The target here is UPF0102 protein SAMN05660691_03368, from Gammaproteobacteria, a member of a protein family named for its uncharacterised function. The chain shown may be only one domain of the full protein.

Target sequence: MNKLGQLYEQLALAYLQRQGLQLVQQNYQCKAGEIDLVMRDSTTLVFVEVKYRASSAFGGAIAAVTAAKQQKLLRASRWYLQQHKLSDTACRLDVLAIEGQPPYQYQWIKNAITQ

The site is built mostly from one helix near the start of the target. L4, L7, L11 and A14 give it a greasy stripe, with K3, Q6, Q10, Q17 and R18 as polar neighbours and Y8 and Y15 adding aromatic rings. Beside the helix lie two strand tyrosines, Y52 and Y106, and a loop running from G100 through Q101, P102 and P103 to Y104.

The binder is a 94-residue minibinder made of helices.

Starting binder: MSEEERERKERALEKFVRAAERFARAKERERRGEPGGEEDVRIAQEELEAAVEEALDAKVAMSSFFDALKKAGLGSDEDVLNAIERVLKRRARQ

The two are predicted to dock like this:
């Protein structure tokens, strides 16, 4: 991941922490894929995909994550839950889009990816 | 990595953190409406961006910037992160 990508992940982390989420792990990788941010919202485990867009011409935050990427995130989250023995924990997969220039527009779609 | 490279990175990070702290304080004074606040922010921003450039030239990793900011209580400071972004975008145009 390039330096700008790492910066946008840090901006996403800062935003979510201001919303009350706790960081569990950044940049989780497994054989099934990778997860940008693993967060906790009270007792719920939250897997977050971060996207940056210079402008939001079409489709919003969910359209920025392809179907193939969504499937990788689902598989990686299952690997995470199994690896950490958390299969009974409430969880969800969110998308956070960062758009434009400072002050950024944040579009946080909770439960954006299901199944 | 040589000891000399490690020491250069450490010095660059210290300079960056001090500049980030000065910038954050200048932003707070500006928010309170103190006289000269806009100029103080401009000067502090220029100093911060120069420190970021120096640290990038010394090959400081992005994770080191973020760790240092966190330790200084500035990890969530969007204005500081924006200064880093501005430098990164400027360098990418080269």
């Amino acid at each position: 991941m390039n330096k700008l990508g790492q910066l946008y992940e840090q901006l996403a982390l800062a935003y979510l922490q201001r919303q009350g989420l706790q960081l569990v792990q950044q940049n989780y990788q497994c054989k099934a894929g990778e997860i940008d941010l693993v967060m906790r919202d009270s007792t719920t485990l939250v897997f977050v995909e971060v996207k940056y867009r210079a402008s939001s011409a079409f489709g919003g935050a969910i359209a920025a994550v392809t179907a193939a990427k969504q499937q990788k995130l689902l598989r990686a989250s299952r690997w995470y839950l199994q690896q950490h023995k958390l299969s009974d924990t409430a969880c969800r997969l969110d998308v956070l889009a960062i758009e434009g220039q400072p002050p950024y527009q944040y579009q946080w779609i909770k439960n954006a990816i299901t199944q | 990595m040589s000891e000399e490279e490690r020491e250069r990175k450490e010095r660059a990070l210290e300079k960056f953190v001090r500049a980030a702290e000065r910038f954050a304080r200048a932003k707070e004074r500006e928010r309170r409406g103190e006289p000269g606040g806009e100029e103080d922010v401009r000067i502090a921003q220029e100093e911060l961006e120069a420190a970021v450039e120096e640290a990038l030239d010394a090959k400081v990793a992005m994770s080191s910037f973020f760790d240092a900011l966190k330790k200084a209580g500035l990890g969530s400071d969007e204005d500081v992160l924006n200064a880093i972004e501005r430098v990164l975008k400027r360098r990418a145009r080269q």

Its helix 4 does most of the work: L81, I84 and L88 sit on the target's leucines, while E78, N82, E85 and K89 face the tyrosines, prolines and Q101. Helix 3 adds M62 and F66, and helix 2 adds L56 against K3. Every structure and every binding outcome below is computed, not measured in a laboratory. Each variant is compared with the running best, which at first is this starting design.

What happens to binding of the target when the binder carries L81S + N82E, two neighbouring substitutions on helix 4?

Result: Binding probably deteriorates, and by a wide margin, so the starting design remains the running best. L81 rests on the target's L7, Q10 and L11, and N82 touches P102. With both changed, the model no longer settles on a trustworthy placement for the binder. Serine is small and polar, so it is likely a poor replacement for leucine against a greasy patch, though the pair cannot show how much N82E contributes.

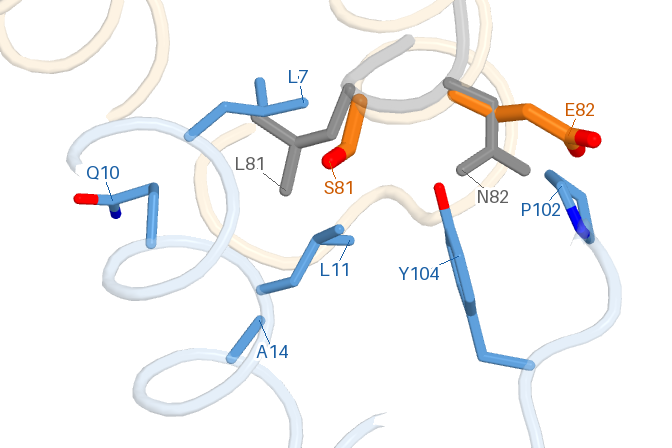
L81S + N82E laid onto the earlier design's pose, near target residues L7, Q10, L11 and P102, with the old side chains in gray, the new ones in orange and the target in blue. Throughout, dashed lines are the polar contacts of just the one model drawn; the text follows the consensus of the predictions, so the two can differ.

State how the E78D + K89E substitutions, one near the start of helix 4 and one further along it, alter the interaction between the binder and the target.

Result: The interaction is diminished, according to the prediction, and the running best does not change. E78 touches L11 and hydrogen-bonds to Y106; D78 forms a salt bridge with R18 instead. K89 touches L4 and hydrogen-bonds to Q101; E89 rests on P102. The whole binder also shifts to a different pose, so these swaps can't be read one for one. A salt bridge gained is evidently not enough to offset the rest.

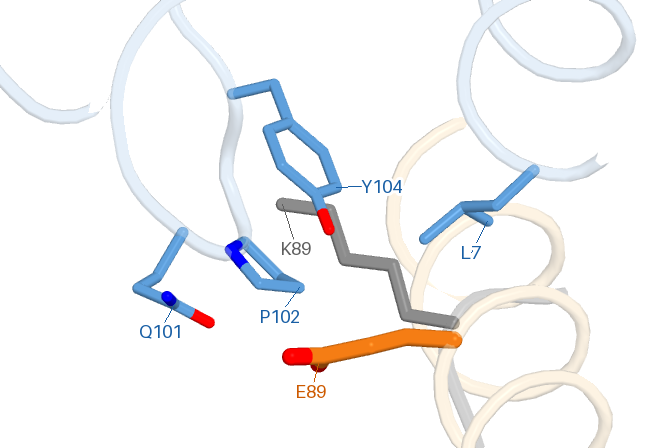
K89E, with the old binder laid onto the new pose, near target residues L7, Q101, P102 and Y104.

Up, down or flat: how does the L88F variant, with a ring in place of a leucine on helix 4, affect binding?

Result: Down, and steeply, by prediction. The running best is still the starting design. L88 sits against the target's K3 and L4, and with phenylalanine there the model loses confidence in any docked arrangement. Both side chains are greasy, so polarity is not the issue; the likelier problem is that the larger, flat ring does not fit where leucine did.

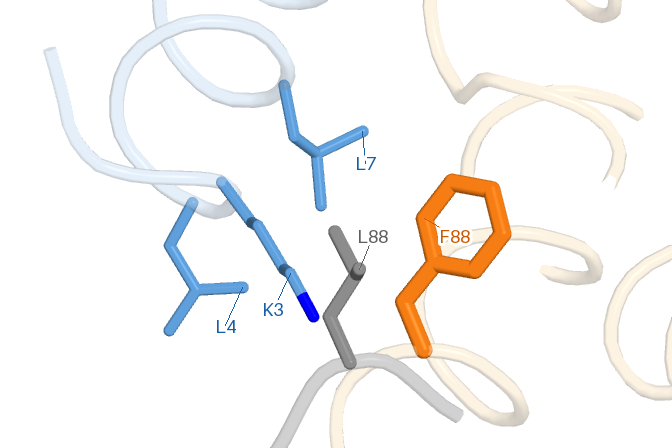
L88F near target residues K3, L4 and L7.

What does F66L, a substitution on helix 3, do to binding?

Result: It strengthens binding, the model predicts, and F66L is carried forward in the new running best. At the position itself contact shrinks: F66 covers Q6, L7 and Q10, while L66 keeps only Q10. The gains are elsewhere. The backbone of G75 now hydrogen-bonds to Q10, E78 packs against Y104, and N82 hydrogen-bonds to Y104, although L81 loses its touch on L7. Perhaps the smaller leucine lets the rest of the binder settle closer to the target's loop.

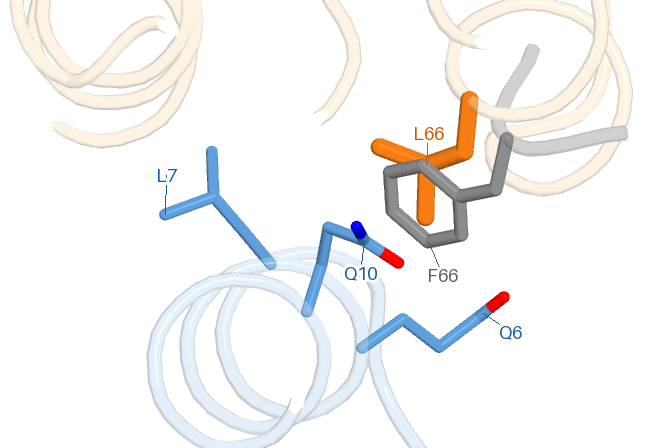
F66L near target residues Q6, L7 and Q10.

Will G75V + K89E, the first in a loop and the second on helix 4, let the binder engage the target more strongly?

Result: No, far less strongly, by prediction, and the F66L design stays the running best. G75 offers a backbone hydrogen bond to Q10; V75 loses it and only grazes R18. K89 touches L4 and hydrogen-bonds to Y52, whereas E89 lies against L7 and P102. The pose changes as well. Valine is bulkier than glycine and may disturb the loop, but the two substitutions arrive together and neither can be blamed alone.

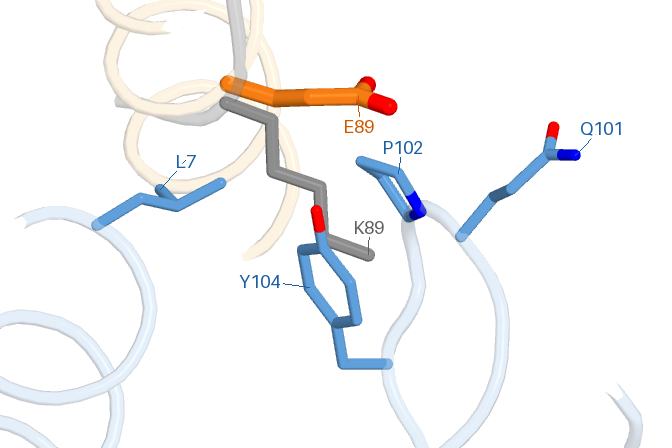
K89E, with the old binder laid onto the new pose, near target residues L7, Q101, P102 and Y104.

If you can, please tell me: with the M62H + E85Y variant, which changes helix 3 and helix 4 at once, does the binder become less sticky toward the target?

Result: Yes, much less sticky, in the model's estimate, and the running best is kept. M62 covers K3 and Q6. E85 lies on L7 and Y8 and hydrogen-bonds to three target tyrosines, Y8, Y52 and Y104. The variant gives no dependable pose, so there are no new contacts to weigh. One plausible cost is the loss of the acid that serves those tyrosines.

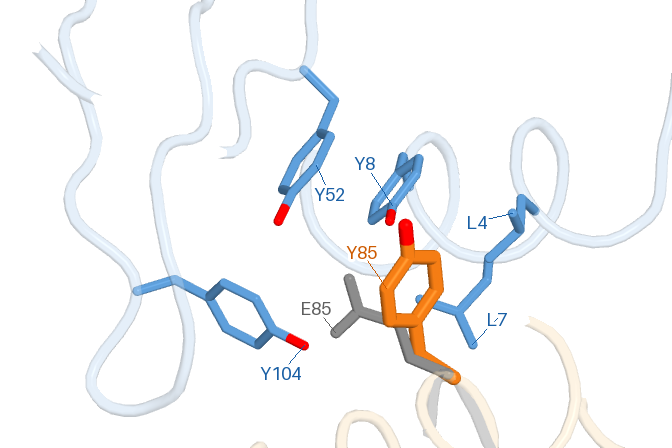
E85Y laid onto the earlier design's pose, near target residues L7, Y8, Y52 and Y104.

What happens to binding when the binder carries I84Y + E85W, two adjacent aromatic substitutions on helix 4?

Result: Binding probably deteriorates badly, and the running best stands. I84 is a greasy contact for L7, and E85 is the residue that hydrogen-bonds to Y8, Y52 and Y104. With two large rings in their place, the prediction cannot place the binder reliably. Crowding is a reasonable guess, since both new side chains are much larger than the old ones, but the pair does not say which one matters more.

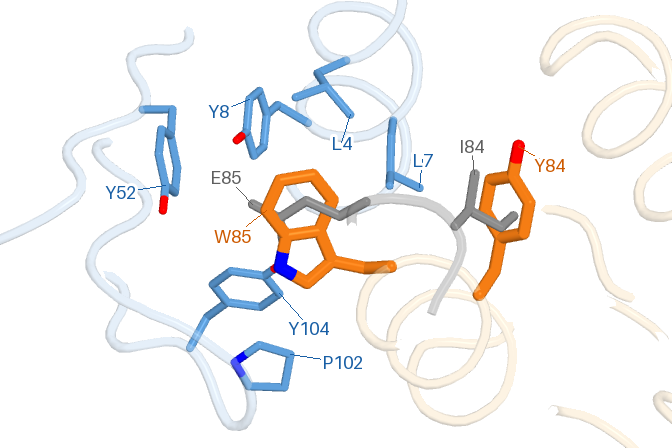
I84Y + E85W near target residues L7, Y8, Y52 and Y104.

State how the M62Y + L88W substitutions, on helix 3 and helix 4, alter the interaction between the binder and the target.

Result: The interaction is greatly diminished, by prediction, so nothing is carried forward. M62 and L88 both lean on K3, with M62 also reaching Q6 and L88 reaching L4. Once both are aromatic, no convincing docked structure emerges. As with L88F, a ring at position 88 goes with a large predicted loss, which again suggests limited room beside K3 and L4, though here M62Y may share the blame.

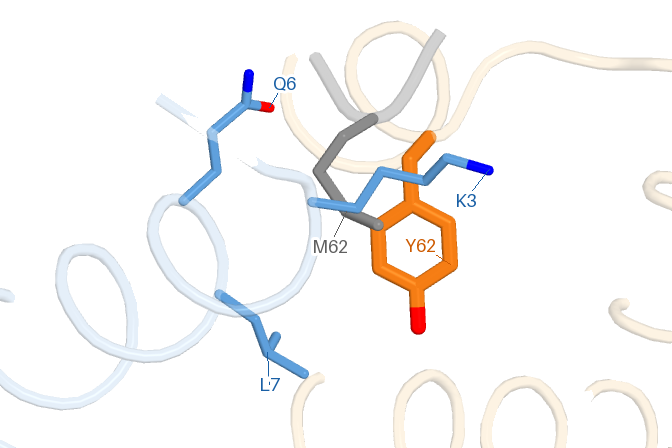
M62Y near target residues K3, Q6 and L7.

Up, down or flat: how does the N82D variant, which turns a neutral helix 4 side chain into an acid, affect binding?

Result: Down, and by a lot, the model suggests; the F66L design remains the running best. N82 touches P102 and hydrogen-bonds to Y104. D82 keeps the proline but not the tyrosine, and K89 loses its hydrogen bond to Y52. Helix 4 already carries acids at E78 and E85, so one more negative charge may be unwelcome here. The lost contacts match the direction of the change better than its size.

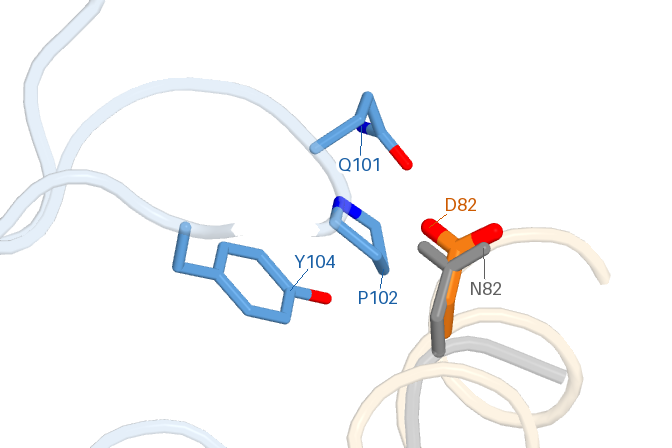
N82D near target residues Q101, P102 and Y104.

What does L48F + E78F, one substitution on helix 2 and one on helix 4, do to binding?

Result: It weakens binding severely, by prediction, and the running best is unchanged. Position 48 has no lasting contact with the target before or after. E78 has plenty: a salt bridge with R18, hydrogen bonds to Y106 and to the backbone of Y104, and packing on both tyrosines. F78 trades these for L11, A14, Y15 and R18. N82 and E85 also lose hydrogen bonds, to Y104 and Y52. New links from K70 to Q26 and S76 to Q17 seemingly do not compensate, and L48F may contribute in ways the contacts do not show.

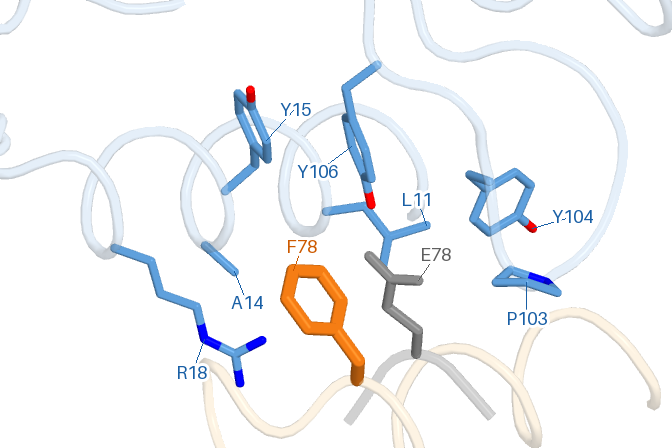
E78F near target residues L11, A14, Y15, R18, Y104 and Y106.

Will E85G + K89E, two substitutions on the same face of helix 4, let the binder engage the target more strongly?

Result: Yes, more strongly, the prediction says, and both join F66L in the new running best. E85 packs on L7 and Y8 and hydrogen-bonds to Y8, Y52 and Y104; G85 barely grazes the surface. K89 touches L4 and hydrogen-bonds to Y52, while E89 hydrogen-bonds to Y8 and Y104 and leans on Q101. The acid at 89 thus appears to take over two of the tyrosines that E85 served, with glycine perhaps leaving it space. Elsewhere, S76 picks up Q17 and L81 regains L7, while N82 gives up its bond to Y104. The credit belongs to the pair.

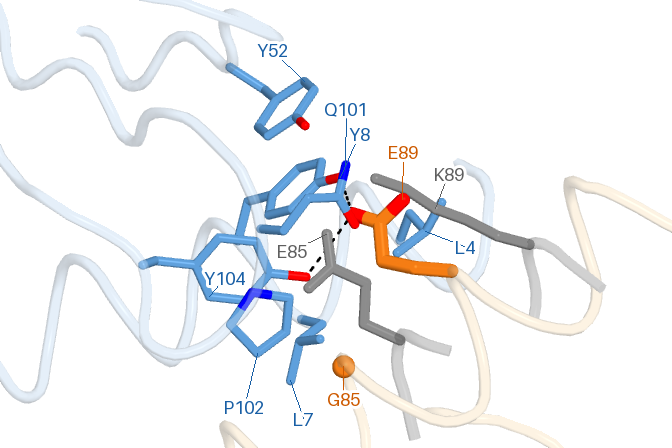
E85G + K89E near target residues L4, L7, Y8, Y52, Q101 and Y104.

If you can, please tell me: with the E78I + N82D variant, both on helix 4, does the binder become less sticky toward the target?

Result: No, it becomes stickier, by prediction, and both substitutions enter the running best alongside F66L, E85G and K89E. E78 holds R18 through a salt bridge and hydrogen-bonds to Y106. I78 gives up both and packs on A14, Y15 and R18 instead, a sensible match for a greasy side chain. D82 touches P102 and P103 just as N82 does. N82D lost heavily on its own earlier, so its effect seems to depend on its surroundings, and this pair cannot separate the two contributions.

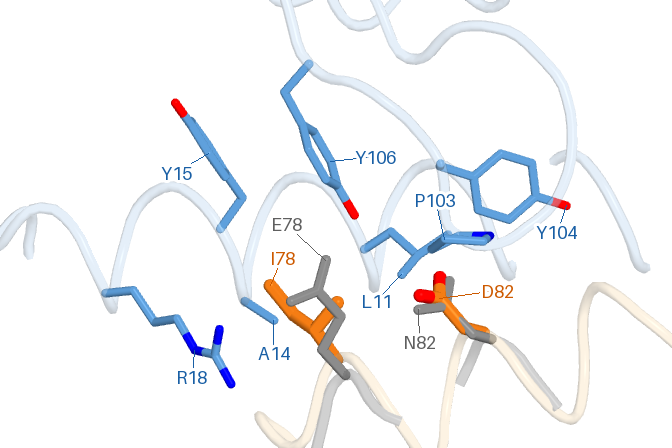
E78I + N82D near target residues A14, Y15, R18, P103 and Y106.

What happens to binding when the binder carries G85Q, putting a long polar side chain back on helix 4?

Result: Binding probably deteriorates sharply, and glycine stays at 85 in the running best. G85 makes only glancing contact with L7, P102 and Y104, yet replacing it leaves the model without a believable pose. Because this substitution stands alone, the predicted loss is its own. Glutamine is close in size to the original glutamate, so bulk alone is a thin explanation; it may instead compete with E89, which now serves Y8 and Y104.

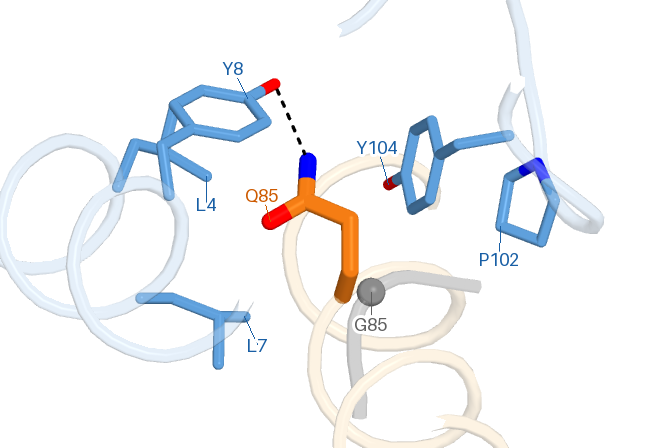
G85Q near target residues L7, Y8, P102 and Y104.

State how the L81G substitution, in the middle of helix 4's greasy face, alters the interaction between the binder and the target.

Result: The interaction is strongly diminished, by prediction, and L81 is retained. L81 packs on L7, Q10 and L11. G81 has no side chain to offer and merely brushes L7 and L11, while E89 loses its contact with Q101. This is a clean single test, and the likely reason is simple: greasy surface that leucine covered is left without a partner.

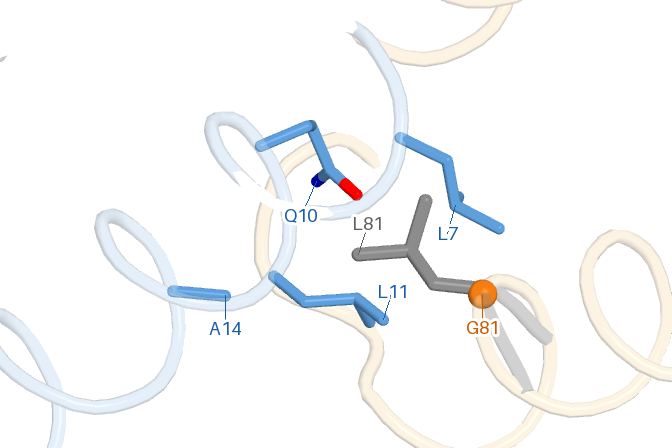
L81G near target residues L7, Q10 and L11.

Up, down or flat: how does the L66F + D82N variant, which restores the starting residues on helix 3 and helix 4, affect binding?

Result: Flat, or close to it, by prediction, so the running best keeps L66 and D82. F66 regains Q6 and L7 in addition to Q10, but the backbone hydrogen bond from G75 to Q10 disappears. N82 holds P103 and lets go of P102. The gains and losses look roughly balanced, though one substitution could also be masking the other.

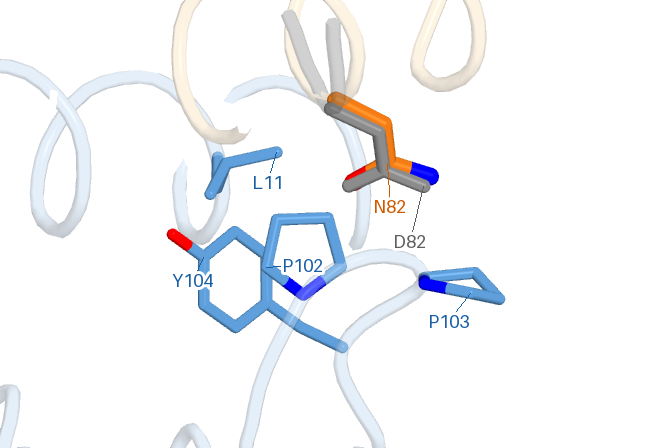
D82N near target residues P102, P103 and Y104.

What does I78L + E89N, a greasy swap and the removal of a charge on helix 4, do to binding?

Result: Nothing notable; binding is predicted to hold steady, and neither substitution is adopted. I78 packs on A14, Y15 and R18, and L78 keeps all but Y15. E89 touches L4 and Q101 and hydrogen-bonds to Y8 and Y104, while N89 keeps only a hydrogen bond to Q101. S76 adds contact with A14. Leucine and isoleucine are similarly greasy, which may explain the tolerance at 78, but the thinner contacts at 89 would suggest a loss that the prediction does not show.

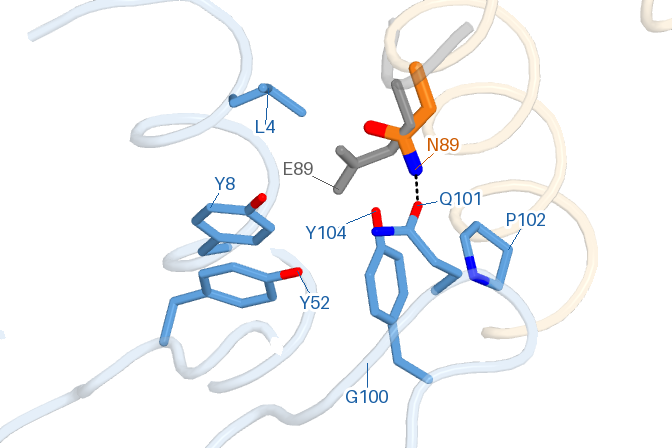
E89N near target residues L4, Y8, Q101 and Y104.

Will G75Y + S76Q, two neighbouring loop substitutions, let the binder engage the target more strongly?

Result: No, about as strongly, in the model's view, and the running best keeps G75 and S76. The hydrogen bond from position 75 to Q10 comes from the binder's backbone, and it survives the change to tyrosine. At 76, serine and glutamine both hydrogen-bond to Q17, with glutamine also packing against it. With the main contacts preserved, a level outcome is unsurprising.

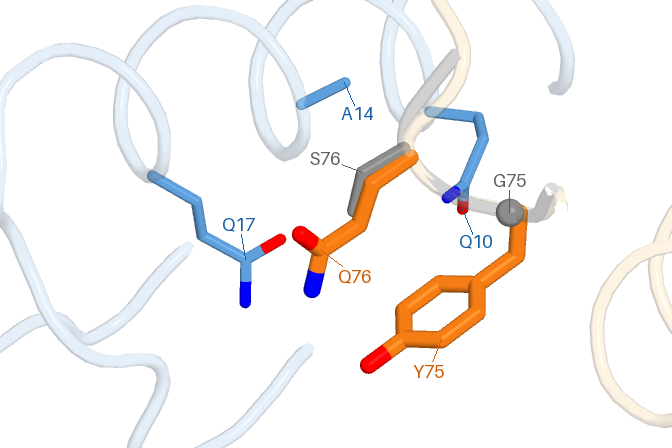
G75Y + S76Q near target residues Q10, A14 and Q17.

If you can, please tell me: with the M62Y variant, now tested by itself on helix 3, does the binder become less sticky toward the target?

Result: Yes, much less sticky, by prediction, and M62 is kept. M62 covers K3 and Q6. Y62 covers both and adds L7, so its own contacts look richer. However, I84 loses L7 and E89 loses Q101, which hints that the rigid ring pushes in where I84 belongs. Even so, the contacts only partly account for so large a drop.

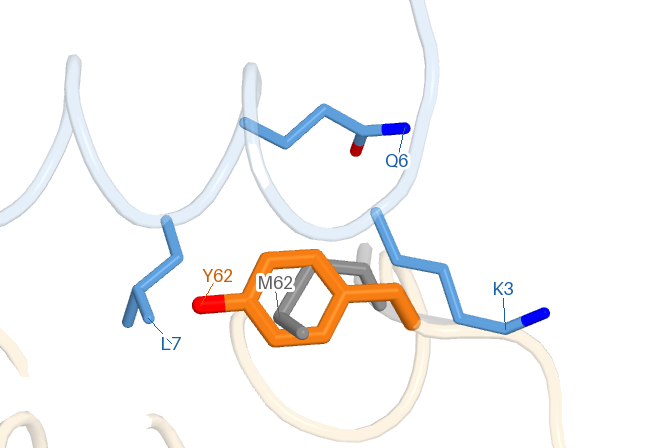
M62Y near target residues K3, Q6 and L7.

The overall best is therefore the starting design with F66L, E78I, N82D, E85G and K89E. It is predicted to bind far better than the start, with a confidently modelled interface.

Final binder: MSEEERERKERALEKFVRAAERFARAKERERRGEPGGEEDVRIAQEELEAAVEEALDAKVAMSSFLDALKKAGLGSDIDVLDAIGRVLERRARQ

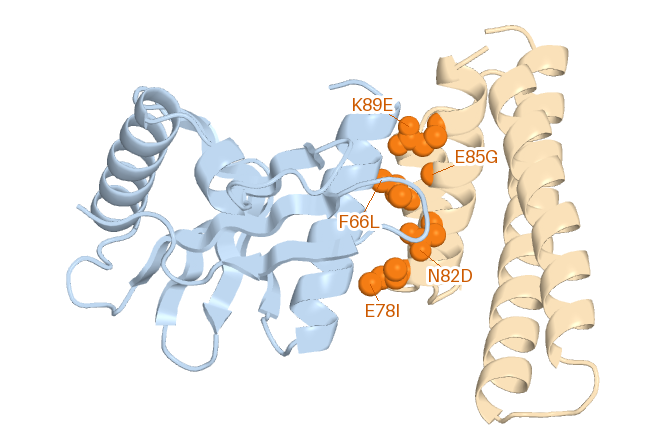
The whole final complex, with the target in pale blue, the binder in pale orange and the side chains that differ from the start as orange spheres.

So what does this target want from a binder? The predictions favor a greasy, close-fitting helix 4 laid along the target's L4, L7, L11 and A14. Position 81 needs a leucine-like side chain: glycine alone fails badly, and serine fails in a pair. Position 88 favors leucine over phenylalanine, and position 62 favors methionine over tyrosine, so large rings near K3, L4 and Q6 are best avoided. I84 fills a similar role on L7, but it was changed only alongside E85W, so its own importance is unsettled.

Near A14, Y15 and R18, position 78 suits isoleucine, with leucine apparently tolerated. Aspartate and phenylalanine did worse there, though each had a partner substitution. Around Y8 and Y104, the favored arrangement is glycine at 85 with glutamate at 89. Treat these as a set: K89E accompanied losses while E85 was still in place, and G85Q alone undoes the later design. Asparagine at 89 may also serve.

Other positions depend on context. Beside P102 and P103, aspartate at 82 appears in the best design but fails by itself in an earlier one, and asparagine is close behind. At 66, leucine improves the starting design, while phenylalanine later comes out level in a pair. In the loop, what seems to matter is the backbone hydrogen bond from 75 to Q10 and a polar side chain at 76 for Q17. Above all, the predictions favor judging each substitution by what it does to its neighbours, not only by the contacts it makes itself.